Mutating a minibinder against the cold shock protein CspA8

The target is CspA8, a cold shock family protein from Rhizobiaceae.

Target sequence: MTTGTVKWFNSTKGFGFIAPDDGSADVFVHISAVERAGMNSIVEGQKLGFELERDNKSGKMSAGQLRAA

Starting binder sequence: SEELKKLIKMIKRLAEKMGINADGAEAYFEEALEHDEREAIEFMLATIEYIRRKARKAAEEGDEEAKEILKRLDRIEKRLKELLSQ

Predicted structure:
């Protein structure tokens, strides 16, 4: 379980980035992950818990399992 | 378009230099290209805005590589906006 801060989120385009608290690389987050967490949106400065997920076929790395931190 | 695929890779490299894992964004851009080239360009422009924010902060702290990244982002952005205006 990783925690981080939303650095930028564009709700119109449906994606953004989270900066992990441990200083590792910022991570892509898609609006579908926000919706799966039961959230209407996320905003710059918001603290979240998340998991890094990788799609084996695309190699896509993104934040999932978002939760309030 | 091969030009747009090149621009995606350039944006990814610049993102990685600024500490951003762009794998998800790259996949998202490439999928968008298969359906709507203009939408893909808009996604790329939005991502450039984020990279620019990080690069500006680093450049203010004296990072010369970040200053070069800003110049490259400006050129890529200009080209993308030209493609949108066609």

All structures and binding changes here come from computation on predicted interfaces, and none is measured.

Variant 1. The predicted binding call for Y50I is a large loss against the starting design, which serves as the baseline. Tyr50, in the binder's third helix, lies against the target's Lys7, Trp8 and Phe17 and hydrogen bonds to its Asp26. With isoleucine there, the binder cannot be placed reliably on the target. A short, branched side chain probably cannot cover these strand residues as a flat ring does, so hydrophobicity alone seems insufficient.

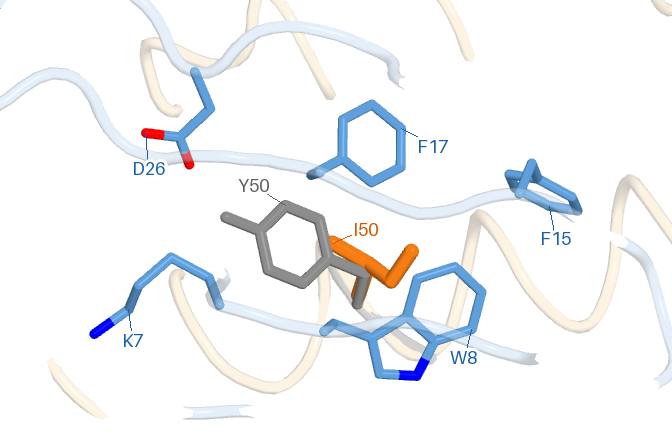
Y50I, laid onto the baseline pose near target Lys7, Trp8, Phe17 and Asp26, with the old side chain gray, the new one orange and target residues blue. The close-ups each come from a single predicted structure, whose polar contacts are dashed; the text follows the consensus of the predictions, so the two can differ.

Variant 2. I20Y is expected to weaken binding. Ile20 sits in a binder loop and touches the target's Phe17 and Asp26, while its neighbors Gly19 and Asn21 hydrogen bond to Asp26, backbone to backbone. The variant gives no trustworthy pose, but one plausible reading is that a bulky ring crowds a place where the two main chains must come close. Ile20 stays.

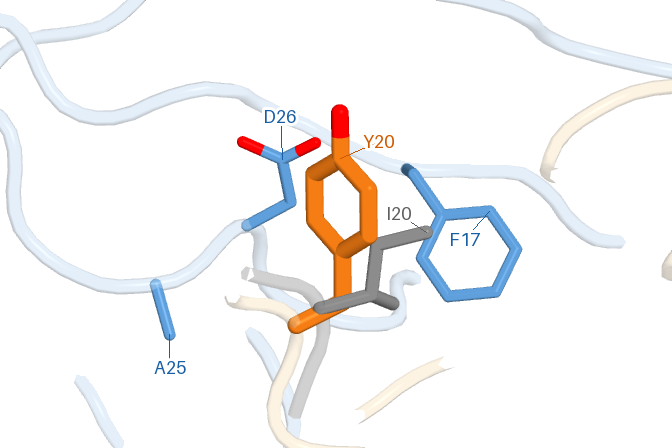
I20Y, laid onto the baseline pose beside target Phe17, Ala25 and Asp26.

Variant 3. The computed binding change for Y50E/R53W is a large decrease. Both mutations fall in the third helix, removing the Tyr50 ring and the Arg53 charge that pairs with target Glu44. No dependable complex emerges. Glutamate would bring a negative charge close to the target's aromatic rings and acidic Asp26, a likely mismatch, although the new tryptophan could also contribute.

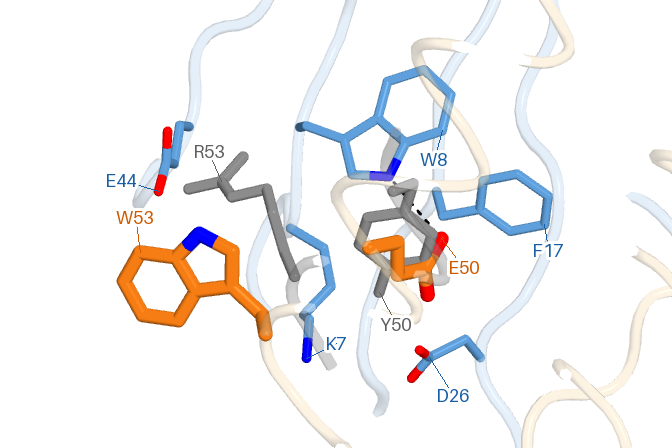
Y50E/R53W with target Lys7, Trp8, Phe17, Asp26 and Glu44.

Variant 4. For I20T/R53H, the predicted effect on binding is roughly neutral. Threonine, branched like isoleucine, keeps the loop against target Phe17 and Asp26, whereas His53 gives up the salt bridge to target Glu44. Elsewhere, binder Glu26 pairs with target Lys60, and binder Lys12 brings a like charge near that same lysine. These shifts may offset one another, and the starting design remains the baseline.

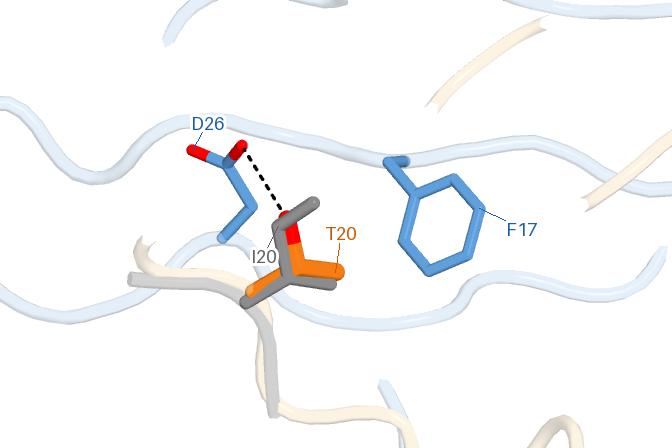
I20T beside target Phe17 and Asp26.

Variant 5. The modelled call for T47F/Y50F is a gain in binding. In the third helix, Thr47 touches only target Phe17, while Phe47 reaches Phe15 as well. Phe50 keeps the contacts with target Lys7, Trp8 and Phe17 without the hydrogen bond to Asp26. Binder Phe29 also meets target Phe15, although binder Tyr28 loses its hydrogen bond to target His30. Broader aromatic packing plausibly outweighs the lost polar contacts, but neither mutation can be credited alone. Both enter the baseline.

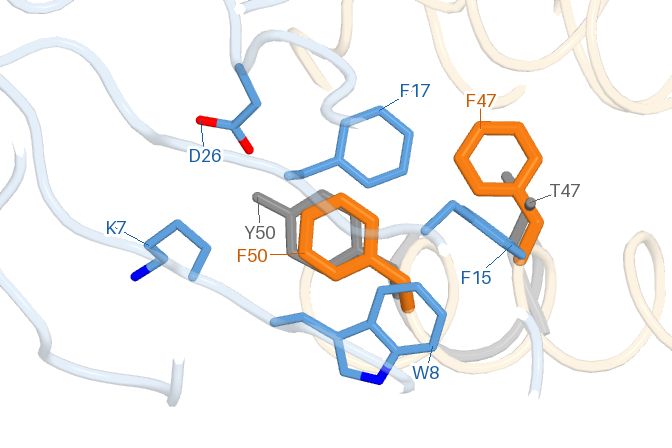
T47F/Y50F with target Lys7, Trp8, Phe15, Phe17 and Asp26.

Variant 6. F29L/F47W/F50A is expected to weaken binding greatly. The replaced phenylalanines, from the second and third helices, together cover target Lys7, Trp8, Phe15 and Phe17, and without them the binder's placement is uncertain. Losing the ring at position 50 is a natural suspect, given Y50I, but an oversized Trp47 or a smaller Leu29 could add to the damage.

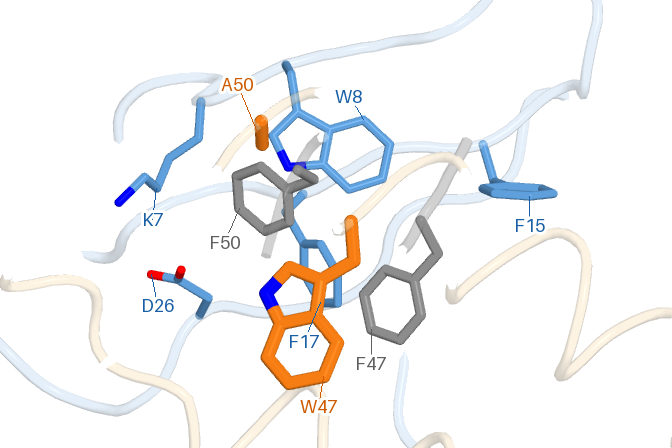
F47W/F50A with target Lys7, Trp8, Phe15, Phe17 and Asp26.

Variant 7. For F43L, the computed change in binding is a large increase. This third-helix position rests against target Lys13 and Phe15 both before and after, so the contacts do not explain the result. Leucine may simply fit the space with less strain than a rigid ring. Because the mutation comes alone, the credit is its own, and Leu43 joins the baseline.

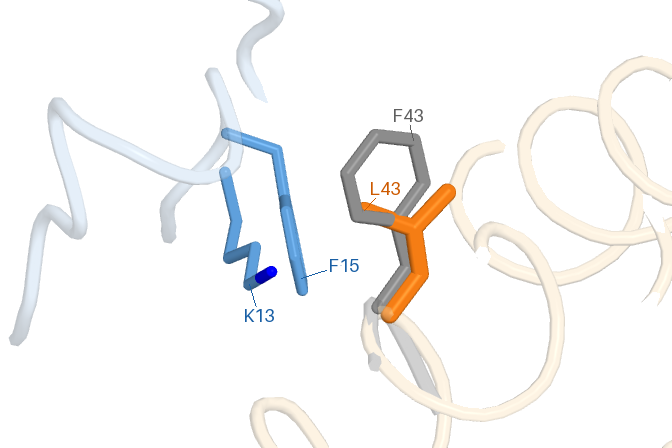
F43L beside target Lys13 and Phe15.

Variant 8. The predicted call for G24Y/F47Y is a large loss of binding. Gly24, in the second helix, only grazes target Phe28, Lys60 and Met61, and Phe47 lies on target Phe15 and Phe17. The variant has no reliable pose to inspect. Tyrosine may be too large for the space around position 24, or the hydroxyl at 47 may be buried without a partner. Neither mutation is kept.

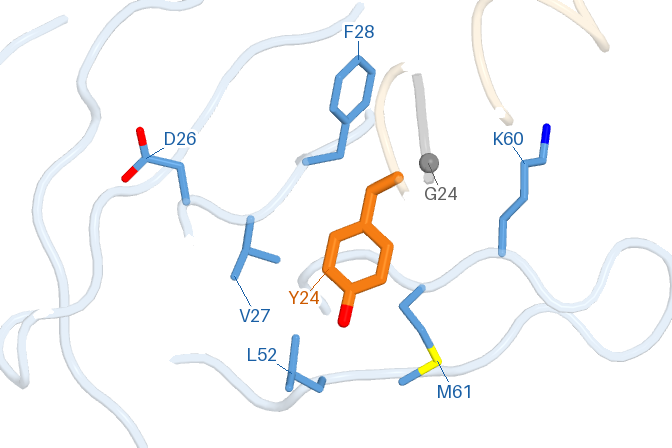
G24Y among target residues including Asp26, Phe28, Lys60 and Met61.

Variant 9. A27G/F47V/R53K is expected to weaken binding sharply. Val47 still touches target Phe15 and Phe17, but offers less surface, and binder Phe29 leaves Phe15. Gly27 in the second helix retains little of alanine's contact with target Lys60, and Lys53 fails to hold target Glu44. New links from binder Asp23 to target Lys60 and Met61 do not compensate. Thinner packing and a helix loosened by glycine are both reasonable explanations.

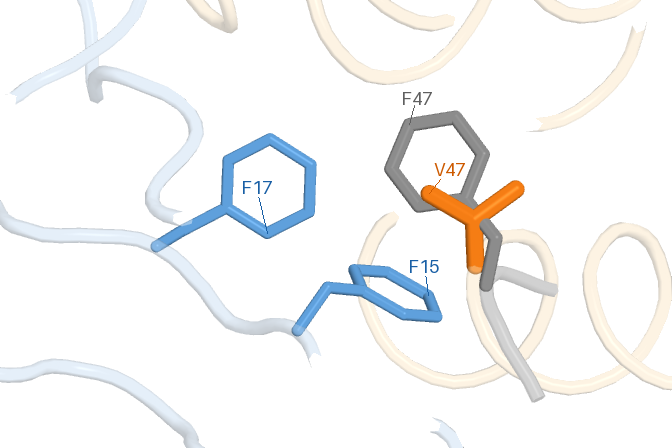
F47V beside target Phe15 and Phe17.

Variant 10. The modelled effect of I20T/E31L on binding is close to nil. Thr20 keeps the loop on target Phe17 and adds packing and a hydrogen bond with Asp26. Position 31, in the second helix, has no lasting target contact as either residue, and binder Ala27 slips off target Lys60. A new hydrogen bond often gains little, since both partners give up water to form it. The baseline is unchanged.

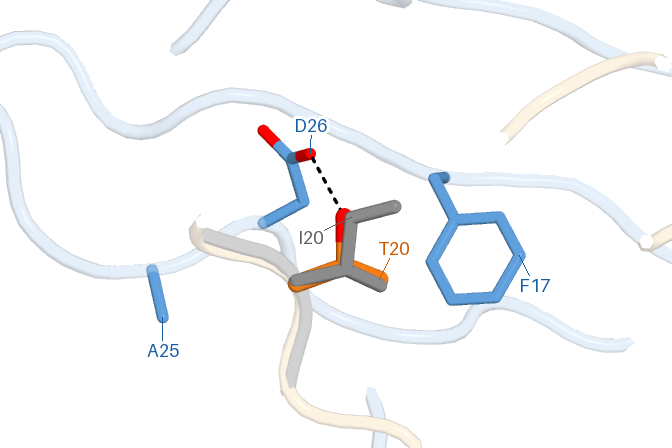
I20T with target Phe17, Ala25 and Asp26.

Variant 11. The computed binding change for E26P/E31Y/L43P is a steep decrease. In the baseline, Glu26 forms a salt bridge with target Lys60 and Leu43 lies against target Lys13 and Phe15, while Glu31 has no regular partner. The variant finds no convincing placement. Proline lacks the backbone amide hydrogen that a helix needs, so placing it in both the second and third helices probably distorts the binder itself.

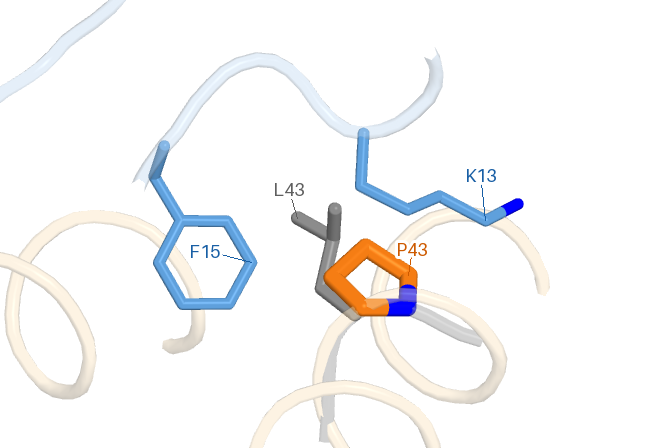
L43P, laid onto the baseline pose beside target Lys13 and Phe15.

Variant 12. For N21D/G24A/R53K, the predicted effect on binding is favorable. Asp21 preserves the loop's backbone hydrogen bond with target Asp26, and Lys53 here keeps the salt bridge to target Glu44. Ala24 settles a methyl group on target Phe28, which glycine only brushes, and alanine generally steadies a helix. Binder Tyr28 regains its hydrogen bond to target His30, and binder Glu39 and Ala46 engage target Lys13, though binder Ala27 leaves target Lys60. Ala24 is an appealing explanation, but it is not tested alone. All three mutations pass into the baseline.

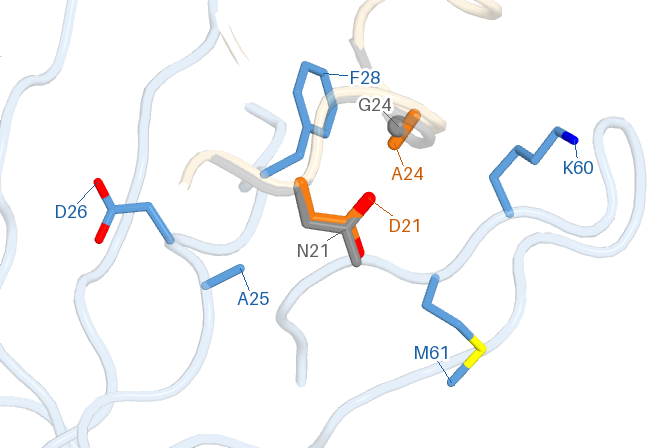
N21D/G24A with target Ala25, Asp26, Phe28, Lys60 and Met61.

Variant 13. The modelled binding call for G19S/D21V/A24Y is a large loss. Ser19 and Val21 retain the backbone hydrogen bonds to target Asp26, and Tyr24 extends beyond target Phe28 to Lys60, Met61 and Ser62. Binder Glu31 loses a salt bridge with target Lys57, but the contacts hardly account for so large a drop. Tyrosine at 24 may crowd the interface, as suspected in variant 8, or the loop may be strained without its glycine.

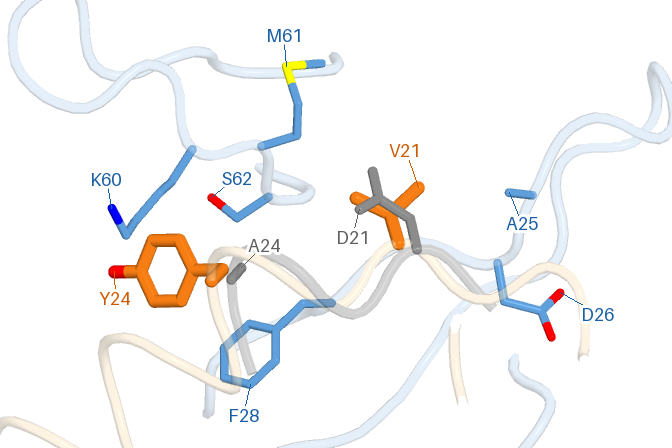
D21V/A24Y with target Asp26, Phe28, Lys60, Met61 and Ser62.

Variant 14. E31D is expected to leave binding about as it is. Aspartate carries the same charge as glutamate on a shorter side chain, and the salt bridge from the second helix to target Lys57 disappears. This suggests that the bridge contributes little, as is common for charge pairs exposed to water. The baseline keeps Glu31.

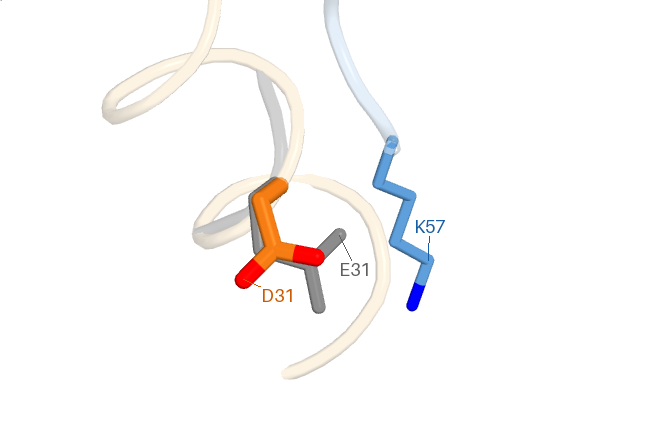
E31D with target Lys57.

Variant 15. For G19I/A46V/F50Y, the computed change in binding is a decrease. Ile19 keeps the backbone bond to target Asp26 and adds contact with Ala25. In the third helix, Val46 stays on target Trp8 and Phe15 but trades Lys13 for Asn10. Tyr50 restores its hydrogen bond to target Asp26, while binder Tyr28 loses its own to target His30. Branched side chains at formerly small positions may disturb the fit, though the three effects cannot be separated.

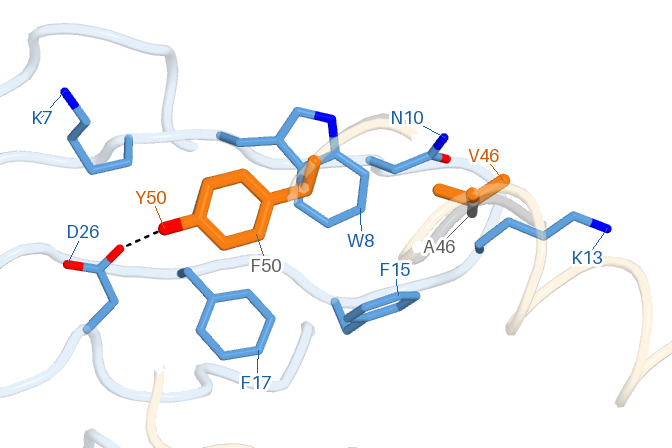
A46V/F50Y among target residues including Trp8, Asn10, Lys13, Phe15 and Asp26.

Variant 16. The predicted effect of Y28F/F29M/E31D on binding is essentially neutral. In the second helix, the binder's new Phe28 still lies against the target's Phe15, Phe28 and His30, but cannot hydrogen bond to His30 or the Lys13 backbone. Binder Met29 and Leu43 lose touch with target Phe15, Asp31 scarcely reaches target Lys57, and binder Glu49 gains contact with target Trp8. The ring at binder position 28 thus seems more important than its hydroxyl. The baseline stands.

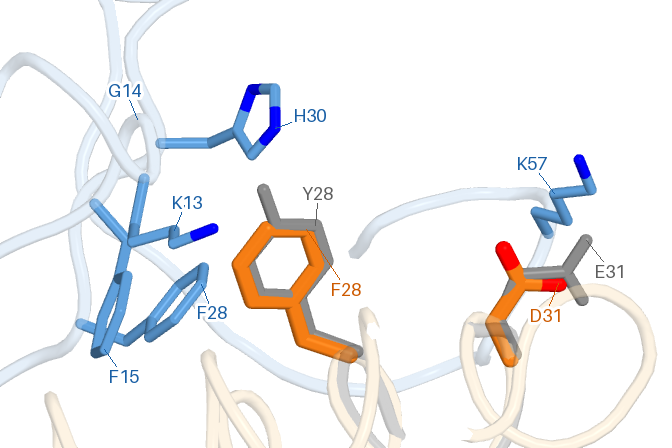
Y28F/E31D with target Lys13, Phe15, Phe28, His30 and Lys57.

Variant 17. The modelled call for A25V is a loss of binding. Ala25, in the second helix, rests on target Phe28. Valine reaches target Phe15 and Phe17 too, but binder Phe29 comes away from Phe15. Since variant 16 tolerates losing that contact, the likelier cause is that valine's extra bulk wedges into an already snug site. Ala25 stays.

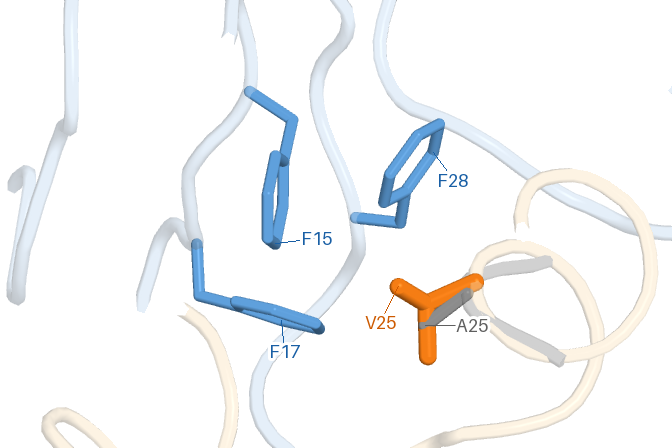
A25V with target Phe15, Phe17 and Phe28.

The best design overall is variant 12, which carries N21D/G24A/F43L/T47F/Y50F/R53K. Its interface is modelled with confidence, and it is predicted to bind far better than the starting design.

Final binder sequence: SEELKKLIKMIKRLAEKMGIDADAAEAYFEEALEHDEREAIELMLAFIEFIRKKARKAAEEGDEEAKEILKRLDRIEKRLKELLSQ

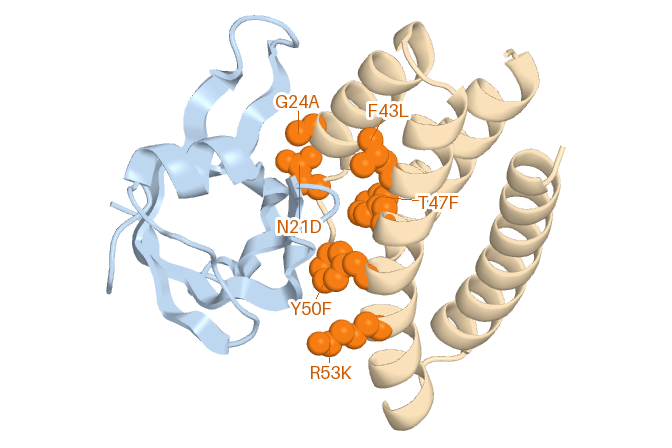
The whole final complex, with the target pale blue, the binder pale orange and side chains that differ from the start as orange spheres.

The predictions favor a binder that covers the target's aromatic strand surface, formed by Trp8, Phe15, Phe17 and Phe28, with closely fitted nonpolar side chains. On the binder, that means a ring at position 50, with phenylalanine at both 47 and 50 the best pairing tried, leucine in preference to phenylalanine at 43, and tyrosine or phenylalanine at 28. Small residues fill in between: alanine at 25 and, on the evidence of combined mutations, at 24 and 46.

Around this core, the favored design pairs the backbone of binder positions 19 and 21 with target Asp26 and has isoleucine at 20, where threonine also appears tolerated. Its Glu39 and Glu42 meet target Lys13, while its Lys53 and Lys54 meet target Glu44 and Asp26 respectively, although the only salt bridge tested alone, from binder Glu31, appears dispensable.

The predictions argue against removing the ring at binder position 50, and against tyrosine at 20 or valine at 25. Less directly, they disfavor tyrosine at 24, replacing Gly19 or Phe47, and proline within the helices. On this surface, they reward a side chain of the right size more consistently than one that touches more of the target.